Designing an antibody Fv against a bacterial peroxiredoxin

The site on this bacterial thioredoxin-dependent peroxiredoxin poses a problem of mixed chemistry. Aliphatic and aromatic side chains lie among arginines and lysines, and a strand offers backbone groups for hydrogen bonding. A binder must cover the nonpolar surface while satisfying the polar groups around it. All structures and binding outcomes here come from computational prediction, with none measured in an assay.

The target sequence is: MNSETIRGIIIGKPAPAFTLQDNSGNFFNFLESIKVSPAILVFYLGDFTPVCTKQLCDYRDHIEQFHNLGMQLFGISKNDRASHKKFAEEHRFPFPLLTDPNNKVAKQYGCSSLFMLGNISRAVFIVNTKGIILYRYIEPTIITRRTSNDLVKVVHQLRENKLI

The starting Fv is: VH: QVQLQQPGTELVKPGASVKLSCKASGYTFTDSDMHWVKQRPGQGLEWIGHIYPGEDYTNYNEKFKRMATLTVDKSSSTAYMQLSSLTSEDSAVYYCARTSFDSYDPMDYWGQGTSVTVSS VL: EIQMTQTTSSLSASLGDRVTISCRASQDIGNDVNWYQQKPDGTVKLLIYYASKLASGVPSRFSGSGSGTDYSLTISNLEQEDIATYFCQQTLLLLYTFGGGTKLEIK

Co-folded model of the target and the binder:
């Protein structure tokens, strides 16, 4: 018998389900939320860090482009709700920040590597309304991140092929 | 040993349909995506689409959506691609390939390909 | 769609040579690049995945490098069995695309 036990996240396969608490204290059920519109999931290292702040502020400043393309966006990190609330209030993020204790969801999404020693890589996923992963970018360094222009281009490419 | 078995040749007339098979062995068929790839003579590779046998998900390259239909028979571990309304431009080798279970998304095992010839 | 460009369509080299095959993506695809070998009989094998990881059973003379938009496959000690066409592939987006191929011949 072939021993095929644990599989990573593969484009074209169902995204792992999860429920996490957002920065407002509400519980966010991922599979129910994506039925409304496709989602961009942003796994980031931590609140108030320079690269993550720059990344999320860029998405805030261009949120209308994502909404006009029918996309919703969620930030995900291990920080607790109080940290997420403060971070979102200080930067006026127009999207939820989800608390992922111990990076459990990030690990399910394959955002960790043996070189990170339990930490995660910065990553972005795009999931359609049927729960299928259409895009996965895992940053090769801790200083890089996807820009809003990078993601808008990808969403257009997916729409042109009617995958969203 | 992972193997993907495809018939060697198919001869079809213009306007007809053909159903290509890809019989998998050596792994759990329902745990891996099956992809289909086209190669015209002397040309590169084009992704047609994929099917996940365990959960009945398919996605297609829009270029092929009107002519290709992907299905599976789980009891025989066989993937199928039906190509319809064939023209001479559809003469090509058609590969099936699975994705790896151990890491990212490589197509780690490929069938030998079926050569489809569309001629009158 | 993401275009993968292999500008060299054909390449000749001698046994024992170090050969580098290039691939350029139309946008930043990170490490989401695979390399495949297609033998003259049509047999296709995975060589390199995730830009630089060596597939199981592939000789260590094969290596992959690059990130961002520019990628290379290197054969460090060319052997007769390496006569093949080599394709890069992006896996950043589900609409997978392949390079046009580089045919490698022995002088």
């Amino acid at each position: 018998m072939n021993s095929e036990t644990i599989r990573g996240i593969i484009i074209g396969k169902p995204a792992p389900a999860f429920t996490l608490q957002d920065n407002s204290g509400n519980f966010f059920n991922f599979l129910e939320s994506i039925k409304v519109s496709p989602a961009i999931l942003v796994f980031y290292l931590g609140d108030f860090t320079p690269v993550c702040t720059k990344q999320l502020c860029d998405y805030r400043d261009h949120i209308e482009q994502f909404h006009n393309l029918g996309m919703q966006l969620f930030g995900i990190s291990k920080n607790d709700r109080a940290s997420h609330k403060k971070f979102a209030e200080e930067h006026r993020f127009p999207f939820p920040l989800l608390t992922d204790p111990n990076n459990k969801v990030a690990k399910q999404y394959g955002c960790s590597s043996l070189f990170m020693l339990g930490n995660i890589s910065r990553a972005v996923f795009i999931v359609n309304t049927k729960g299928i992963i259409l895009y996965r970018y895992i940053e090769p360094t801790i200083i890089t991140r996807r820009t809003s222009n990078d993601l808008v281009k990808v969403v257009h490419q997916l729409r042109e092929n009617k995958l969203i | 040993q992972v193997q993907l078995q495809q018939p060697g040749t198919e001869l079809v007339k213009p306007g007809a349909s053909v159903k290509l098979s890809c019989k998998a062995s050596g792994y759990t068929f329902t745990d891996s995506d099956m992809h289909w790839v086209k190669q015209r003579p002397g040309q590169g590779l084009e992704w047609i689409g994929h099917i996940y046998p365990g959960e009945d998900y398919t996605n297609y390259n829009e270029k092929f959506k009107r002519m290709a239909t992907l299905t599976v028979d789980k009891s025989s571990s066989t993937a199928y691609m039906q190509l319809s309304s064939l023209t001479s431009e559809d003469s090509a080798v058609y590969y099936c390939a699975r994705t790896s279970f151990d890491s990212y998304d490589p197509m780690d095992y490929w069938g030998q390909g079926t050569s489809v010839t569309v001629s009158s | 769609e993401i275009q993968m460009t292999q500008t060299t369509s054909s390449l000749s080299a001698s046994l024992g040579d170090r050969v580098t095959i290039s691939c350029r993506a139309s946008q930043d695809i990170g490490n989401d690049v695979n390399w495949y070998q297609q033998k003259p009989d049509g047999t296709v094998k995975l060589l390199i995945y995730y830009a630089s990881k060596l597939a199981s059973g592939v000789p260590s003379r094969f290596s992959g490098s690059g990130s961002g938009t520019d990628y290379s496959l290197t054969i460090s000690n060319l052997e007769q069995e390496d006569i093949a066409t080599y394709f890069c592939q992006q896996t950043l987006l589900l609409l997978y695309t392949f390079g046009g191929g580089t045919k490698l011949e022995i002088k």

Numbering runs sequentially along each chain, without an antibody numbering scheme. Binder residues are marked VH or VL, and unmarked residues belong to the target. Each candidate is made from and compared with the parent sequence, the best design up to that point.

Changing VL leucine 94 to asparagine makes predicted binding far weaker. In the parent sequence, this CDR-L3 leucine rests against Ile11 and Gly12 and forms a backbone hydrogen bond with Leu134. The candidate cannot be placed reliably on the target, plausibly because a polar amide is a poor cover for this nonpolar patch.

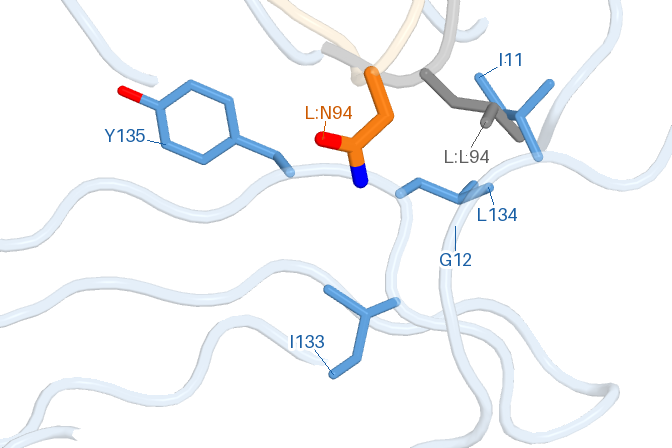
VL leucine 94 to asparagine is shown near Ile11, Gly12 and Leu134, with the old side chain gray, the new one orange and target residues blue. Dashes in these pictures mark polar contacts in a single prediction; some don't hold up in repeat predictions, and the text doesn't count them.

A candidate combining VH aspartate 105 to arginine, VL glycine 30 to serine and VL leucine 92 to arginine ranks far worse, and its binding geometry is uncertain. Originally VH Asp105 forms a salt bridge with Arg136, the VL Gly30 backbone bonds to Tyr137, and VL Leu92 lies against Tyr135 and Tyr137. New positive charges near Arg136 could be repulsive, but no single edit can be blamed.

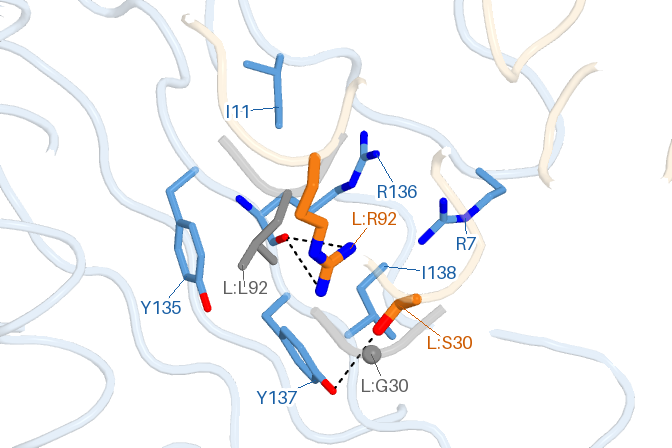
VL leucine 92 to arginine and VL glycine 30 to serine are shown with Tyr135, Arg136 and Tyr137.

With VL leucine 92 to aspartate alone, computed binding goes down sharply and no dependable complex emerges. The leucine touches both tyrosines and bonds backbone to backbone with Arg136. Since neither charge has fared well here, the position probably needs nonpolar contact with the rings.

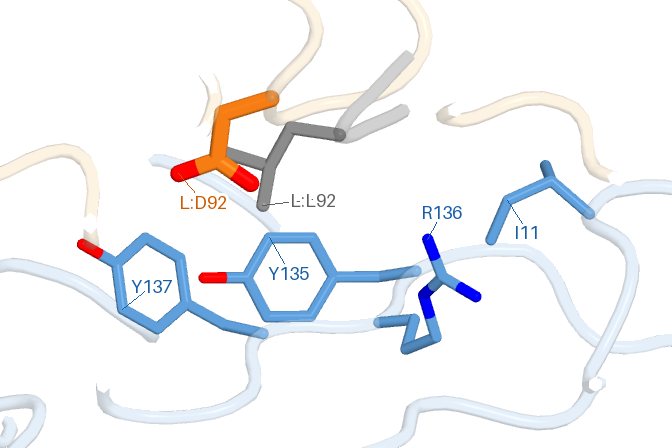
VL leucine 92 to aspartate is shown beside Tyr135, Arg136 and Tyr137.

Together, VH tyrosine 27 to histidine, VL tyrosine 50 to tryptophan and VL leucine 94 to threonine give much weaker predicted binding, again without a trustworthy placement. VH Tyr27 has no consistent target contact, and VL Tyr50 only grazes Ile138. The smaller, more polar threonine facing Ile11 is therefore a natural suspect, although its effect is not isolated.

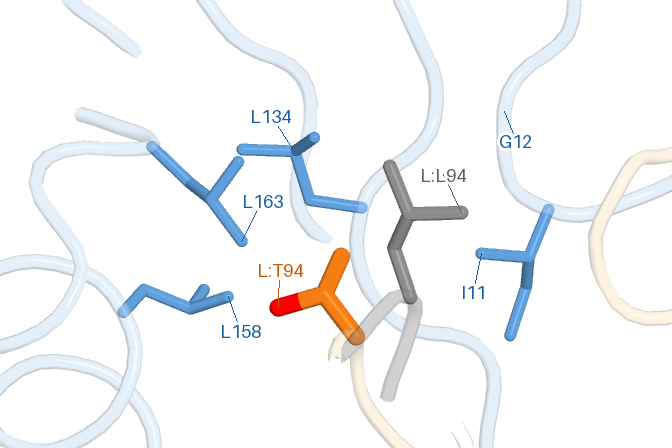
VL leucine 94 to threonine is overlaid on the earlier design's pose, near Ile11, Gly12 and Leu134.

The edit VL leucine 95 to phenylalanine ranks far worse. The leucine sits against Asn161, whereas the candidate's position on the target is unresolved. A rigid ring may be too large for the space beside this helix residue.

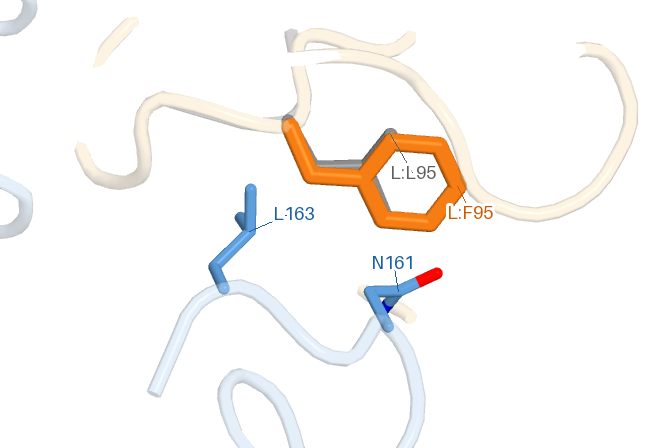
VL leucine 95 to phenylalanine is shown with Asn161 and Leu163.

When the edit is VL leucine 93 to isoleucine, predicted binding is far stronger. Both isomers contact Tyr135, and elsewhere VH Tyr52 loses touch with Lys13, so the contacts do not explain the gain. Isoleucine branches closer to the backbone, which may favor an extended conformation alongside the target strand. This candidate becomes the parent sequence.

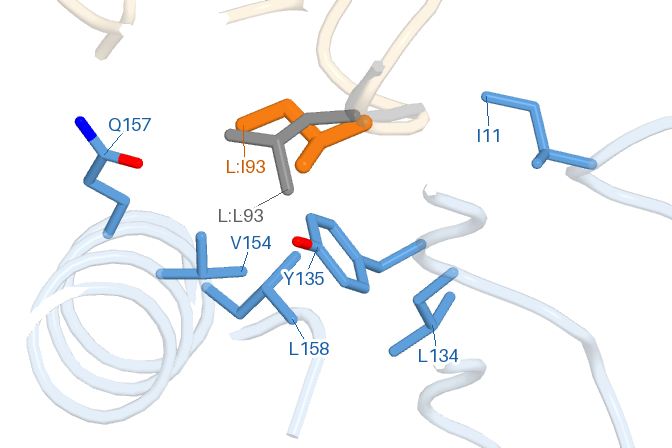
VL leucine 93 to isoleucine is shown among Tyr135, Val154 and Leu158.

Changing VH threonine 99 to tyrosine leaves computed binding about level. The threonine touches Ile10, but the tyrosine finds no lasting partner. VL Leu94 gains contact with Leu163 as VL Tyr96 loses Ile11, changes that may offset each other. The edit is not retained.

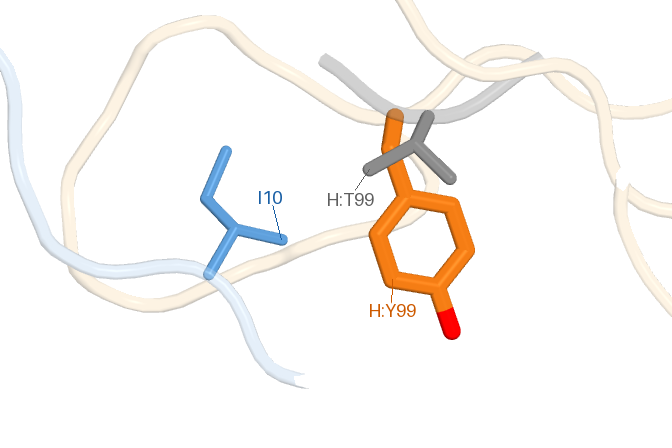
VH threonine 99 to tyrosine is shown with Ile10.

Computed binding for VL isoleucine 93 to glutamate goes down steeply. Contact with Tyr135 gives way to a hydrogen bond with Gln157, the Fv moves on the target, and VH Glu62 separates from Asn161. The new bond apparently cannot repay the cost of putting a carboxylate in a nonpolar position.

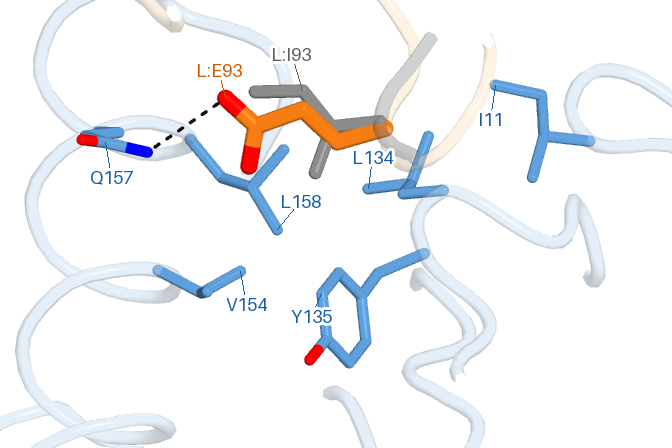
VL isoleucine 93 to glutamate is shown with Tyr135 and Gln157.

The candidate carrying VH serine 103 to threonine ranks much worse. The serine touches Ile9 and bonds through its backbone to Arg136, whereas the threonine contacts Ile6 instead. VL Leu92 also loses its backbone bond to Arg136. The added methyl group may displace CDR-H3, with consequences that reach the light chain.

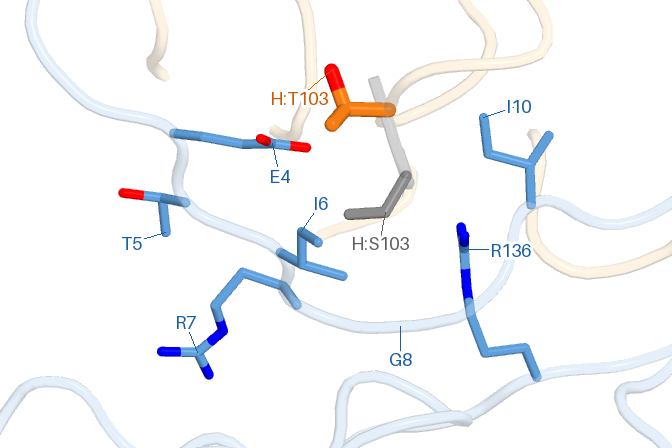
VH serine 103 to threonine is shown near Ile6, Arg7 and Arg136.

Predicted binding with VH tyrosine 57 to asparagine is weaker. This CDR-H2 tyrosine hydrogen-bonds to the Gly12 backbone and lies against Pro14 and Ile132. Asparagine keeps Ile132 and meets Lys130 but loses the other partners, suggesting that the ring's reach and flat face are useful.

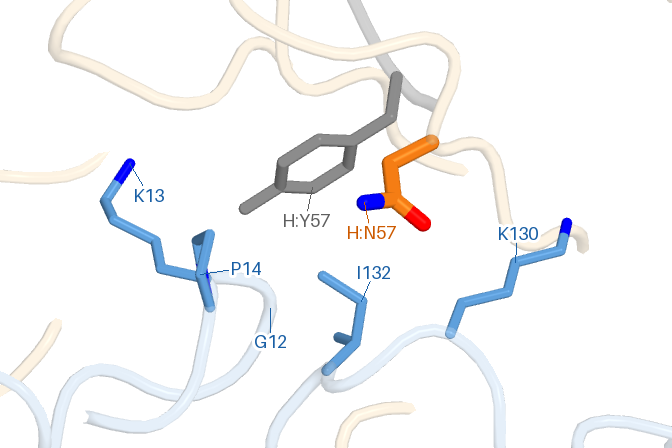
VH tyrosine 57 to asparagine is shown with Gly12, Pro14, Lys130 and Ile132.

Changing VL leucine 92 to valine makes computed binding go up. Valine preserves the contacts with Tyr135 and Tyr137 and the backbone bond to Arg136, while VH Tyr52 regains Lys13 and VL Tyr96 loses Ile11. These contacts offer no clear cause, but valine stays nonpolar, unlike aspartate or arginine, and its branching may suit strand pairing. It joins VL Ile93 in the parent sequence.

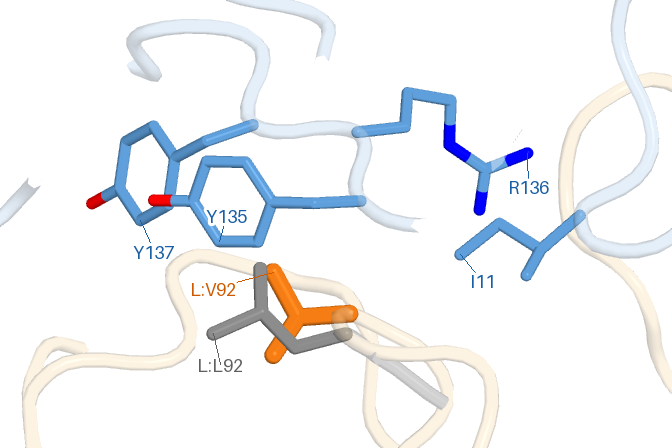
VL leucine 92 to valine is shown with Tyr135, Arg136 and Tyr137.

With VL aspartate 32 to glutamate, the design ranks worse. Either acid forms a salt bridge with Arg136, and VL Tyr96 even recovers Ile11, so the contacts leave the decline unexplained. The longer side chain may sacrifice more flexibility to make the same bridge.

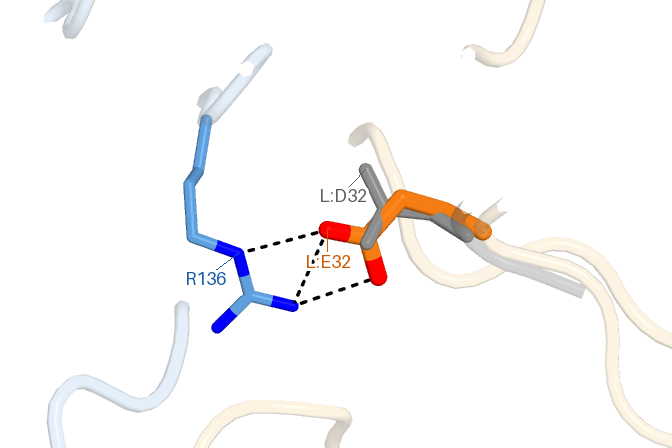
VL aspartate 32 to glutamate is shown with Arg136.

The edit VH aspartate 102 to isoleucine makes little difference to predicted binding and is set aside. The aspartate only brushes Ile10, and the isoleucine has no regular partner, although VL Tyr96 regains Ile11. Added hydrophobicity seems to offer little where it meets no target surface.

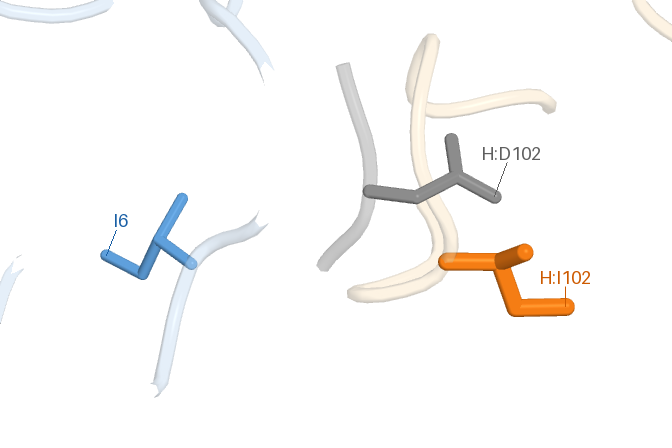
VH aspartate 102 to isoleucine is shown with Ile6.

Combining VH aspartate 102 to asparagine, VL lysine 53 to asparagine and VL leucine 94 to isoleucine leaves the ranking essentially unchanged. VH Asn102 just grazes Arg7, and VL position 53 stays clear of the target. VL Ile94 keeps Ile11 and Leu134, including the backbone bond, and trades Gly12 for Leu163. Set against asparagine and threonine, this suggests that the position accepts a large aliphatic residue of either shape. The parent sequence stands.

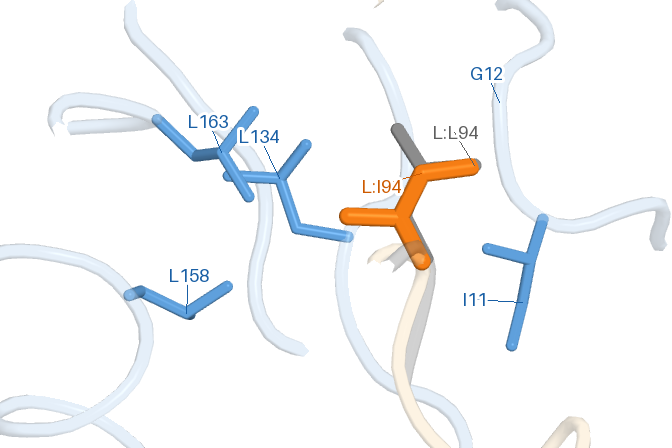
VL leucine 94 to isoleucine is shown with Ile11, Gly12, Leu134 and Leu163.

Changing VH asparagine 59 to glutamine yields similar computed binding and is not carried forward. Contact with Leu163 becomes a faint touch on Ile132 and Leu163, so the longer amide appears to gain nothing useful.

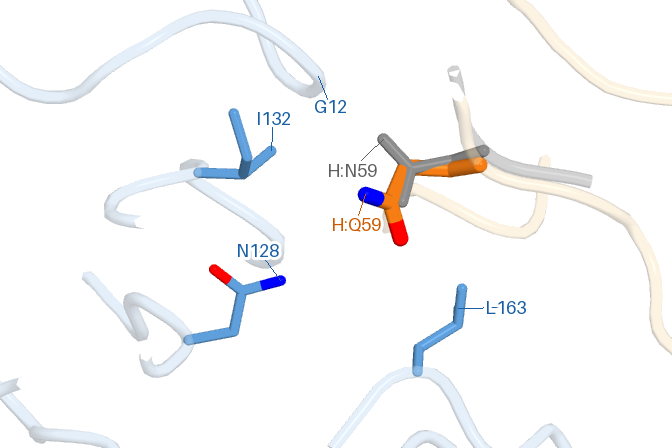
VH asparagine 59 to glutamine is shown near Ile132 and Leu163.

With VH threonine 99 to glutamine, VH phenylalanine 101 to aspartate and VH serine 103 to glycine, predicted binding is stronger. In the current parent, these CDR-H3 residues only skim Ile10 or Gly8. Now VH Gln99 rests against Ile10, VH Asp101 forms a salt bridge and a backbone hydrogen bond with Arg7, and VH Gly103 lightly meets Thr5, Ile6 and Ile10.

Elsewhere, VH Asp33 pairs with Lys13, VH Asn59 bonds to the Gly12 backbone, and VL Ile93 regains Tyr135. VH Tyr52 loses Lys13 and Pro14, and VH Glu62 loses its salt bridge to Lys162. Better charge pairing may help, as may glycine's small size where threonine fared poorly, but the contributions cannot be separated. All three edits enter the parent sequence.

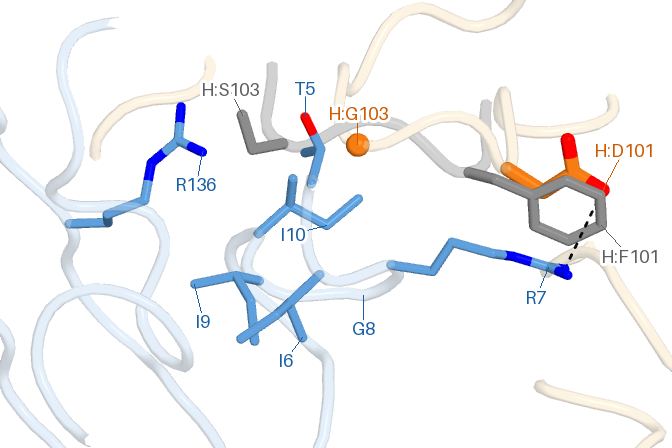
VH serine 103 to glycine and VH phenylalanine 101 to aspartate are shown with Thr5, Ile6, Arg7 and Ile10.

For VH aspartate 33 to tryptophan, computed binding goes down. The indole touches Ile10, Gly12 and Lys13 but gives up the salt bridge to Lys13, while VH His50 loses Gly12 and VH Gln99 loses Ile10. The ring probably crowds its neighbors as well as removing a useful charge.

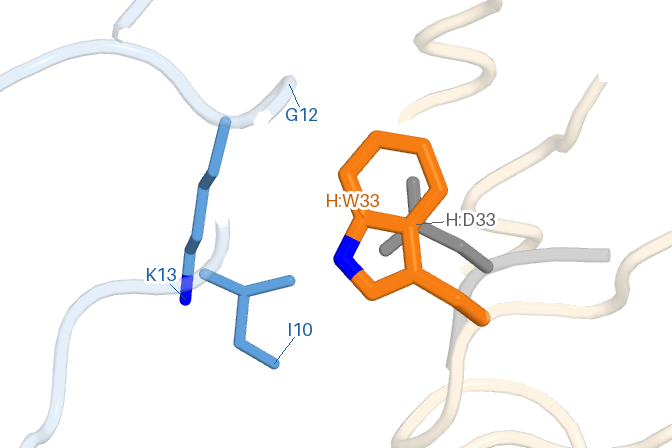
VH aspartate 33 to tryptophan is shown with Ile10, Gly12 and Lys13.

The best design overall carries VL Val92 and Ile93 with VH Gln99, Asp101 and Gly103. It ranks far better than the starting Fv, and its interface is predicted with confidence.

Its sequence is: VH: QVQLQQPGTELVKPGASVKLSCKASGYTFTDSDMHWVKQRPGQGLEWIGHIYPGEDYTNYNEKFKRMATLTVDKSSSTAYMQLSSLTSEDSAVYYCARQSDDGYDPMDYWGQGTSVTVSS VL: EIQMTQTTSSLSASLGDRVTISCRASQDIGNDVNWYQQKPDGTVKLLIYYASKLASGVPSRFSGSGSGTDYSLTISNLEQEDIATYFCQQTVILLYTFGGGTKLEIK

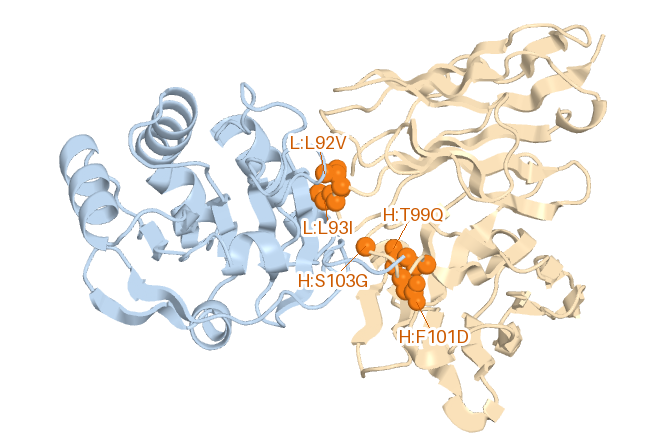
The final complex is shown with the target pale blue, the binder pale orange and the side chains that differ from the start as orange spheres.

The predictions favor an aliphatic CDR-L3 whose backbone pairs with Leu134 and Arg136. VL Val92 meets Tyr135 and Tyr137, VL Ile93 meets Tyr135, Val154 and Leu158, and leucine or probably isoleucine at VL 94 covers Ile11, Leu134 and Leu163. Around this core they favor aspartates facing basic residues: VL 32 and VH 105 at Arg136, VH 33 at Lys13, and, with less direct evidence, VH 101 at Arg7 and VL 28 at Arg146. Tyrosine suits VH 57 beside Pro14, and a very small residue suits VH 103. They disfavor polar or charged side chains at VL 92 to 94, a longer acid at VL 32, and extra bulk at VL 95, VH 33 or VH 103.